Side-chain replacements in a nanobody directed at RraB

The target was the ribonuclease E inhibitor RraB from the PVC group of bacteria, and the binding site was a largely helical surface bordered by a strand and loops.

Target sequence: MAGNADRYTRRVNNDLPNDADGDAIRRLINDGADLARPMRIDFHIAAPNERSAETIAQAATHLGYHARTYKDSDDAWTTQCSTRTLLTYQTVIAIQAELHALAEPHDGYIDGWGSFGNHQAD

Starting nanobody sequence: EVQLVESGGGLVQPGGSLRLSCVGSGRTDSIAITGWYRQAPGQEPEFLARILANGSTNYADSVKGRFTISRDLAKSTVYLQMDYLKPEDTAVYYCNAFDLSSLKYAWGQGTQVTVSS

Here is the predicted structure of the unmutated complex.
């Protein structure tokens, strides 16, 4: 009979939805990420111009994110919001919803997230 | 609708401690993020700490090591333990919560903390 550790492992592997966020987490697990330890997660917000990107960045900083802005290769503006947290599906959904709500009054929208994981030194 | 009430503020000497409470009522089951903020007169609001539903926490550099956010899920309560208080910590302290179902923040009405000898 499987013990509590085996059930936890099965739950993590089986509870991830088959969507973009679940797939991203699966890729991080396959790359050696330790979900029991925090990692830096970068969230990307698309903004229509520099003023909007900077306003969103200031608001995100007031919520406790490290935020910066840049113009990407398509001359579109991005606000990148970073935080160190335990990676769970519910966490990335909640933060994306928060950042989207933050961005929407400034004509921005959440545009994905990524992480380098934590299989290297933190 | 979620309502938040802060308590635990008061007058304390420099170097002292206080524990603030943020009690939630109403539909608290979809609260994803709870945070603590403060505002001194004539100043912009300042983020202090937050706790996510998974238990992860973040702190502003200005309070890291002195303030601790924690929670008691059974009581729908989030705490801010404040140690080694300084006069510059004097402010009205607020909690907020981001509700995943409404995609809006709820804010408490604030509790005054005064650090003075």
């Amino acid at each position: 009979m499987a013990g509590n550790a085996d059930r936890y492992t099965r739950r993590v592997n089986n509870d991830l939805p088959n969507d973009a966020d679940g797939d991203a987490i699966r890729r991080l697990i396959n790359d050696g990420a330790d979900l029991a330890r925090p990692m830096r997660i970068d969230f990307h917000i698309a903004a229509p111009n520099e003023r909007s990107a900077e306003t969103i960045a200031q608001a995100a900083t007031h919520l406790g994110y490290h935020a910066r802005t840049y113009k990407d290769s398509d001359d579109a503006w991005t606000t990148q919001c970073s935080t160190r947290t335990l990676l769970t599906y519910q966490t990335v959904i909640a933060i994306q919803a928060e950042l989207h709500a933050l961005a929407e009054p400034h004509d921005g929208y959440i545009d994905g997230w990524g992480s380098f994981g934590n299989h290297q030194a933190d | 609708e979620v309502q938040l009430v802060e308590s635990g503020g008061g007058l304390v000497q420099p170097g002292g401690s206080l524990r603030l409470s943020c009690v939630g009522s109403g539909r608290t089951d979809s609260i994803a993020i709870t945070g603590w903020y403060r505002q001194a007169p004539g100043q912009e609001p300042e983020f202090l700490a937050r706790i996510l539903a998974n238990g992860s926490t973040n702190y502003a550099d200005s309070v890291k090591g002195r303030f601790t956010i924690s929670r008691d899920l059974a009581k729908s309560t989030v705490y801010l333990q404040m140690d080694y208080l300084k006069p510059e910590d004097t402010a009205v302290y607020y909690c907020n919560a981001f509700d995943l179902s409404s995609l809006k923040y709820a804010w408490g009405q604030g509790t005054q903390v005064t650090v003075s000898s």

Residues are numbered sequentially along each chain, not by an antibody scheme. On the target, the site included His62 to Tyr65, the strand from Thr83 to Thr85 with the loop that follows it, and a helical face running from Gln90 to Leu102. The starting nanobody met target Leu63 with framework residues Tyr37 and Phe47, while CDR2 reached the strand and the helix near Thr91, and CDR3 lay further along, around target Glu98. All structures and binding effects described here were computed, not measured. Each trial modified the running best, initially the starting design.

1. The predicted effect of Leu103→Phe, in CDR3, was neutral for binding. The leucine had only grazed target Ala97 and Ala101, whereas the phenylalanine rested against Ala97. Closer contact with so small a side chain apparently offered little, and the starting design was retained.

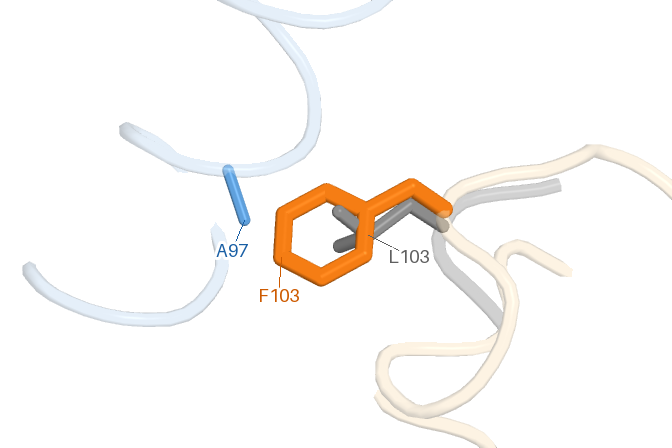
Leu103→Phe beside target Ala97, with the old side chain in gray, the new one in orange and the target's residues in blue. These views use one predicted model apiece and draw its polar contacts as dashes; the description keeps to bonds found in a majority of the models.

2. Carrying Asn54→Arg/Asn58→Arg in CDR2, the nanobody was predicted to bind far worse than the running best. Asn54 had formed a hydrogen bond to target Thr91, and Asn58 had bonded to target Thr83 and the Arg84 backbone. The variant could not be placed reliably on the target and was discarded. Long, charged arginines may not fit where short amides made close polar contacts, although neither replacement was tested alone.

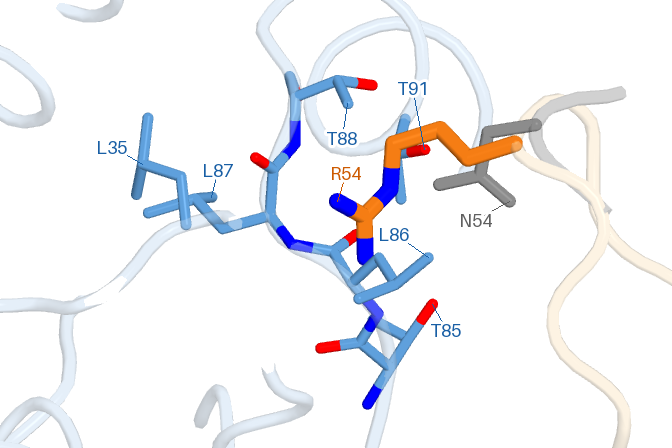
Asn54→Arg, laid onto the earlier design's pose, near target Thr85, Leu86, Thr88 and Thr91.

3. The computed outcome of Leu52→Ile/Ser101→Ala for engagement of the target was an improvement. In CDR2, Ile52 lay against target Thr91 and Ile95 as the leucine had, while CDR3 position 101 made no lasting contact in either form. Elsewhere, binder Arg50 gained a hydrogen bond to the backbone of target Leu63. The β-branched isoleucine may have adjusted how CDR2 sat, but the two contributions could not be separated. Both replacements were carried forward.

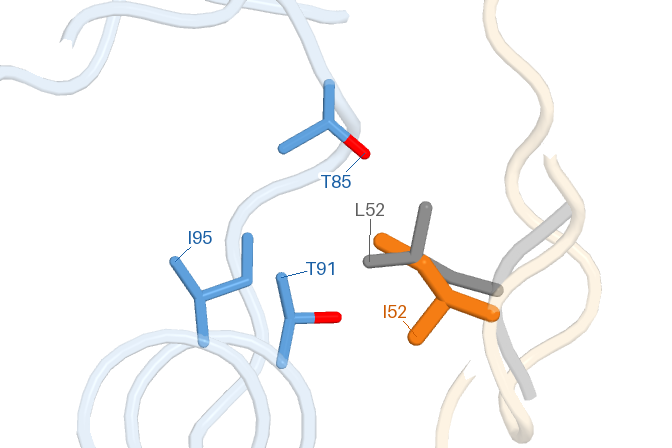
Leu52→Ile with target Thr85, Thr91 and Ile95.

4. Relative to the running best, Arg50→Ser/Leu103→Gly made the nanobody a poorer predicted binder. In CDR2, Arg50 had bonded to the target Leu63 backbone and leaned on Tyr65, whereas the much shorter serine kept no stable contact. Binder Asn58 also lost its bond to the target Arg84 backbone. Gly103 still brushed target Ala101, so removal of the arginine seemed the likelier cause. Neither replacement was kept.

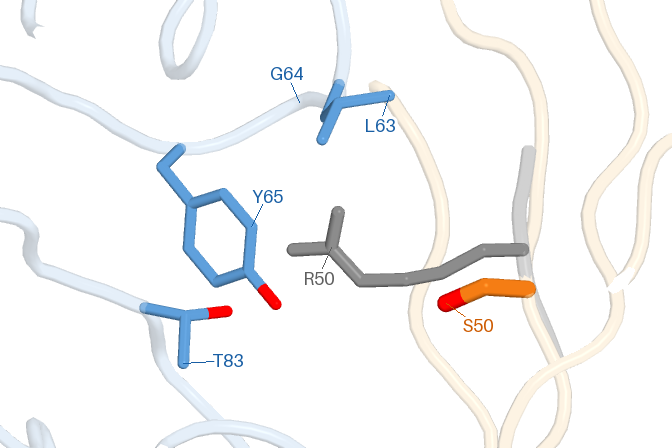
Arg50→Ser with target Leu63, Gly64, Tyr65 and Thr83.

5. For Arg50→Lys/Phe98→Tyr, the modelled effect on binding was strongly unfavorable. Binder Arg50 had engaged target Leu63 and Tyr65, and Phe98 in CDR3 had covered target Ala97, Glu98 and Ala101. The variant had no dependable binding orientation and was rejected. Both replacements look conservative, yet lysine lacks arginine's flat guanidinium group, and tyrosine adds a hydroxyl that needs space and a polar partner.

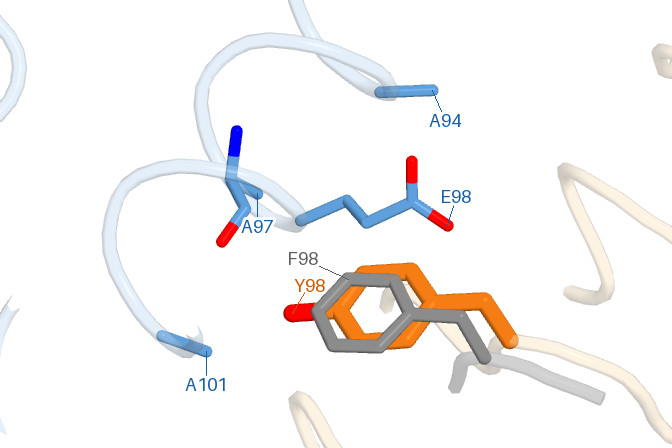
Phe98→Tyr with target Ala94, Ala97, Glu98 and Ala101.

6. With Ile52→Leu/Asn58→Gly, the nanobody was expected to bind worse than the running best. The restored leucine touched target Thr91 but not Ile95, and the glycine gave up the hydrogen bonds to target Thr83 and the Arg84 backbone. Binder Arg50 also lost its hold on target Leu63 and Tyr65, which suggested that the CDR2 contacts supported one another. The pair was dropped.

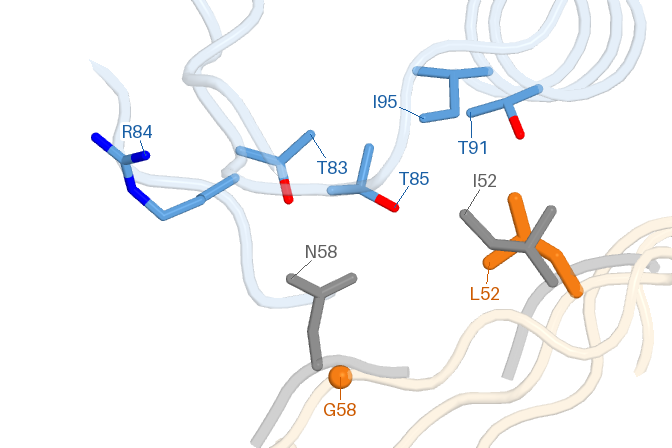
Ile52→Leu/Asn58→Gly with target Thr83, Arg84, Thr85, Thr91 and Ile95.

7. The outcome of Asn54→Ser was essentially no change in predicted engagement. The asparagine had been hydrogen-bonded to target Thr88 and Thr91; the serine preserved the bond to Thr91 and sat against Thr88. A small polar side chain thus seemed sufficient here, but with no clear gain, the binder kept Asn54.

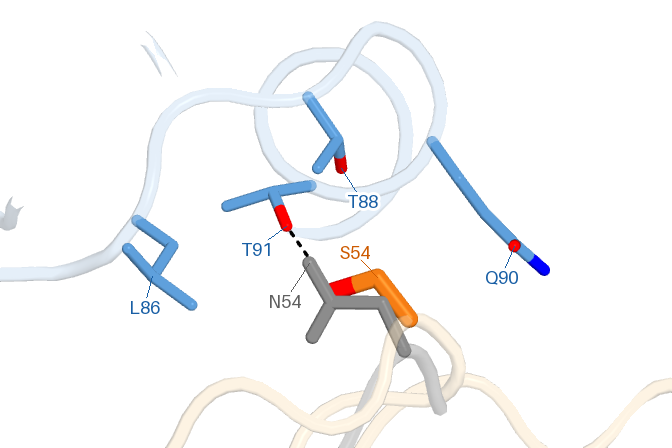
Asn54→Ser with target Leu86, Thr88, Gln90 and Thr91.

8. Compared with the running best, Phe98→Tyr alone gave a far poorer binder in the prediction. Whereas the phenylalanine had lain across target Ala97, Glu98 and Ala101, the tyrosine variant yielded no credible complex and was set aside. The ring probably sat too snugly against the helix to accommodate a hydroxyl. This replacement was enough to account for the loss in trial 5, leaving the effect of binder Lys50 unknown.

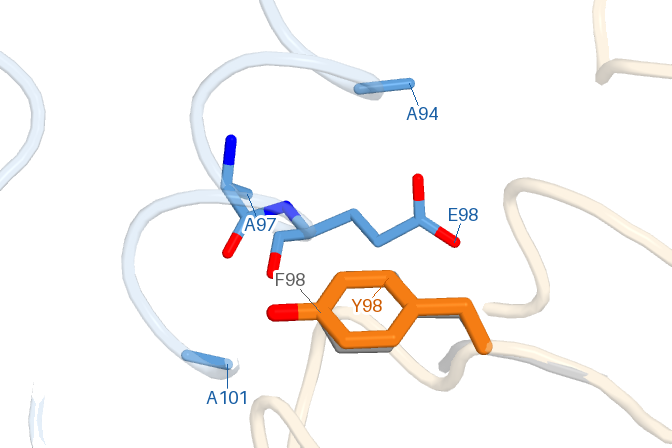
Phe98→Tyr, superimposed on the earlier design's pose, beside target Ala94, Ala97, Glu98 and Ala101.

9. The computed effect of Ser56→Glu/Leu100→Phe was highly unfavorable for binding. In CDR2, Glu56 pressed against target Thr85 and Leu86, which the serine had only skimmed. In CDR3, Phe100 met target Ile93 and Ala97, where the leucine had lightly touched Ala94 and Ala97. These closer contacts did not explain the loss, and the running best stood.

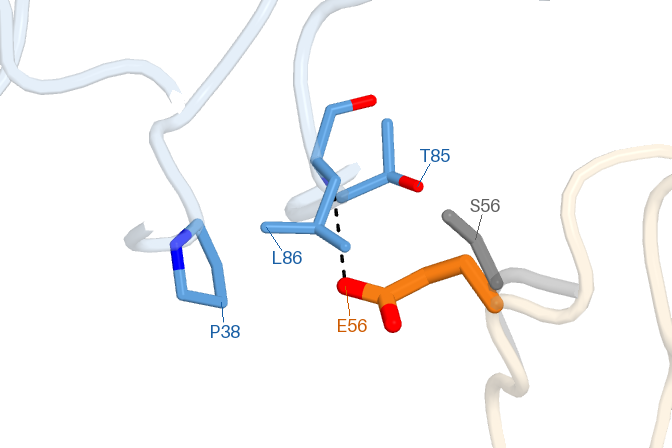
Ser56→Glu with target Pro38, Thr85 and Leu86.

10. Carrying Arg50→Gly/Phe98→Tyr, the nanobody was modelled as binding much worse than the running best. Glycine removed the side chain that had reached target Leu63 and Tyr65, and no reliable placement emerged. Because the tyrosine had already caused a large loss by itself, the cost of the glycine could not be judged. The variant was not retained.

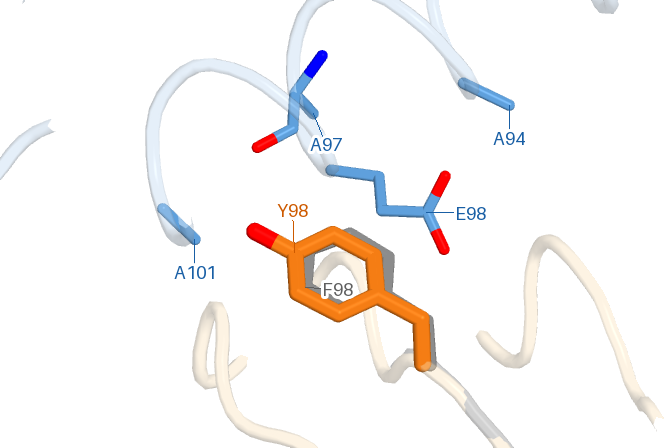
Phe98→Tyr, placed in the earlier design's pose, with target Ala94, Ala97, Glu98 and Ala101.

11. The result of Tyr105→Ile, in CDR3, was an improvement in predicted engagement. The tyrosine had contacted target Leu63 and Glu98 and formed a hydrogen bond to the latter; the isoleucine only brushed these residues and Leu102. In the binder's framework, however, Tyr37 gained a hydrogen bond to the target Leu63 backbone, and Trp107 came to rest against the same leucine. The smaller side chain plausibly let the framework approach more closely. Ile105 joined the running best.

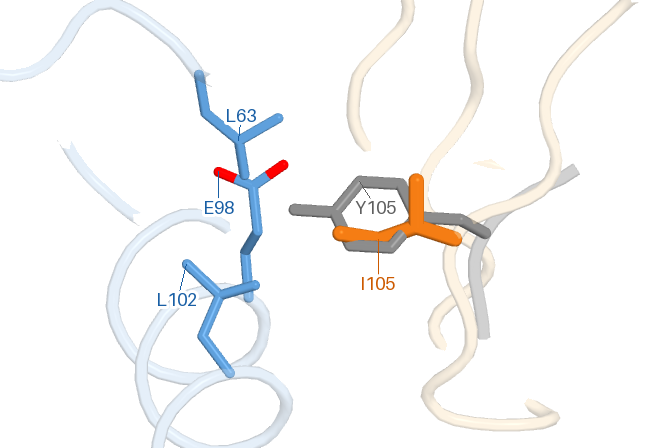
Tyr105→Ile with target Leu63, Glu98 and Leu102.

12. Relative to the running best, Arg50→Gly/Ile52→Ala produced a much poorer predicted binder. Arg50 had supplied the bond to the target Leu63 backbone and the contact with Tyr65, while Ile52 by this stage only grazed target Thr91 and Ala94. With both shortened, the nanobody had no well-defined position on the target, presumably because CDR2 had lost too much of its contact surface. Both replacements were discarded.

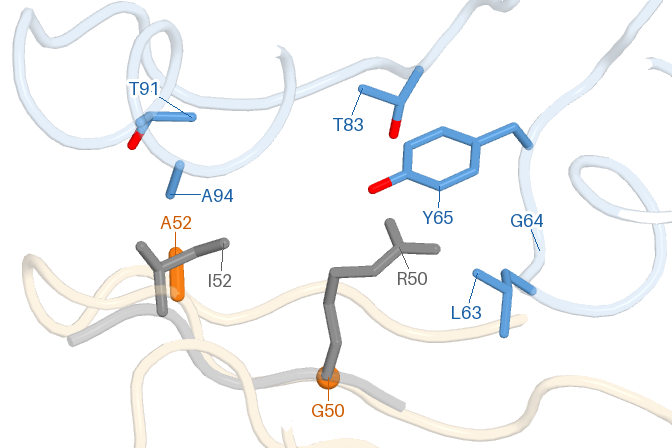
Arg50→Gly/Ile52→Ala, laid onto the earlier design's pose, near target Leu63, Tyr65, Thr91 and Ala94.

13. For Phe98→Asn/Leu103→Asp, the expected effect on binding was strongly unfavorable. Binder Phe98 had rested on target Ala97 and Glu98, with Leu103 just reaching target Ala101. No trustworthy complex was obtained, and the pair was rejected. Asparagine probably could not replace the ring's nonpolar surface, and the aspartate may have been repelled by target Glu98.

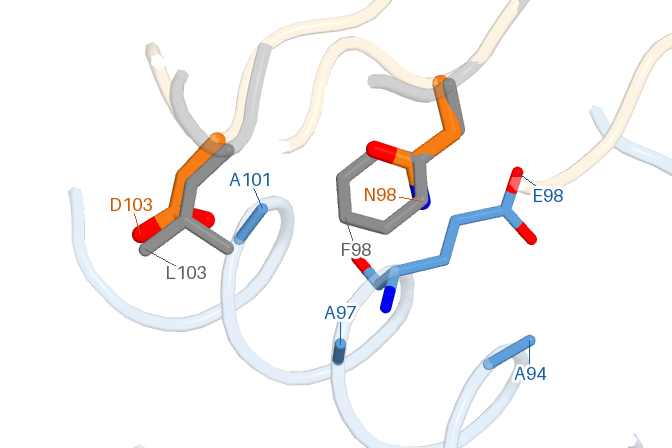
Phe98→Asn/Leu103→Asp, superimposed on the earlier design's pose, with target Ala94, Ala97, Glu98 and Ala101.

14. Bearing Thr57→Pro/Leu103→Arg, the nanobody was predicted to bind better than the running best. Position 57 in CDR2 had no persistent target contact before or after, while Arg103 settled against target Ala97 in place of the leucine's marginal contact with Ala101. Binder Arg50 gained a salt bridge to target Glu98 and packing against Leu63, and binder Ile52 regained target Ile95. In exchange, binder Ile33 lost contact with that isoleucine, and binder Glu44 lost a hydrogen bond to target His62. Proline may have stiffened CDR2, and arginine may have suited the nearby negative charge, but neither effect was isolated. Both were carried forward.

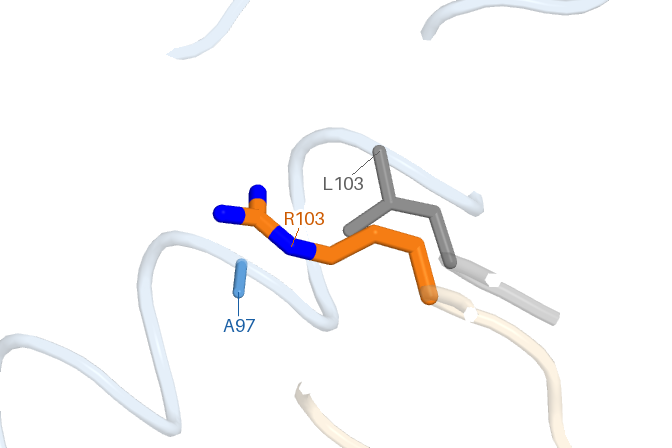
Leu103→Arg beside target Ala97.

15. The modelled outcome of Arg50→Phe/Phe98→Asn for engagement of the target was a large loss. A phenylalanine could reproduce neither the arginine's hydrogen bonds to target Leu63 and Tyr65 nor its salt bridge to Glu98, and the asparagine removed the ring that had covered target Ala97 and Glu98. Either change might explain why no convincing complex was found. The running best was unchanged.

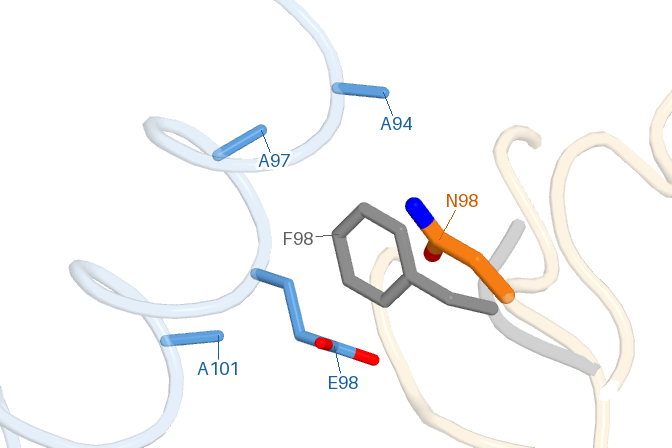
Phe98→Asn, placed in the earlier design's pose, near target Ala94, Ala97, Glu98 and Ala101.

16. Against the running best, Asn58→Tyr/Phe98→Tyr made the nanobody a far poorer predicted binder. Asn58 had bonded to the target Arg84 backbone, and Phe98 had lain on target Ala97 and Glu98. The variant could not be positioned with any certainty and was dropped. This matched the result for Phe98→Tyr alone, so it revealed little about tyrosine at binder position 58.

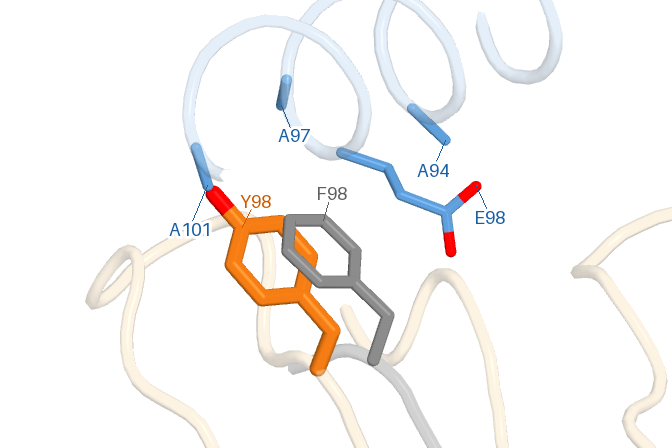
Phe98→Tyr alongside target Ala94, Ala97, Glu98 and Ala101.

The best design overall was that of trial 14, which carried Leu52→Ile/Thr57→Pro/Ser101→Ala/Leu103→Arg/Tyr105→Ile. It was predicted to bind far better than the starting nanobody, and its interface was modelled with confidence.

Final sequence: EVQLVESGGGLVQPGGSLRLSCVGSGRTDSIAITGWYRQAPGQEPEFLARIIANGSPNYADSVKGRFTISRDLAKSTVYLQMDYLKPEDTAVYYCNAFDLASRKIAWGQGTQVTVSS

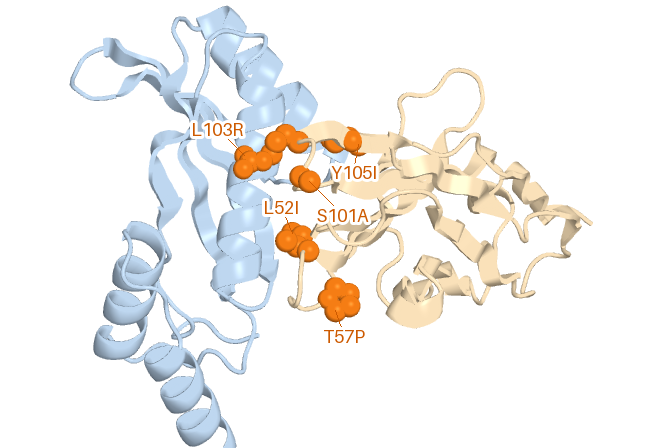
The whole final complex, with the target in pale blue, the binder in pale orange and the side chains that differ from the start as orange spheres.

Taken together, the predictions favored a binder with phenylalanine at position 98, lying on the target helix at Ala97 and Glu98, and arginine at position 50, linking target Leu63, Tyr65 and Glu98. Every variant that altered either fared worse, although Arg50 was never replaced alone. Around target Leu63, they favored the framework aromatics Tyr37, Phe47 and Trp107, with isoleucine preferred to tyrosine at binder position 105.

In CDR2, the favored side chains were compact: isoleucine at 52 against target Thr91 and Ile95, asparagine or serine at 54 near target Thr88, and asparagine at 58 bonding to the target strand. Binder position 103 accepted leucine or phenylalanine, and arginine there was favored in combination with Pro57. The predictions argued against tyrosine at binder position 98 and, on the evidence of paired replacements only, against asparagine there, shortening Arg50, glycine at 58, arginines at 54 and 58, and Glu56 combined with Phe100.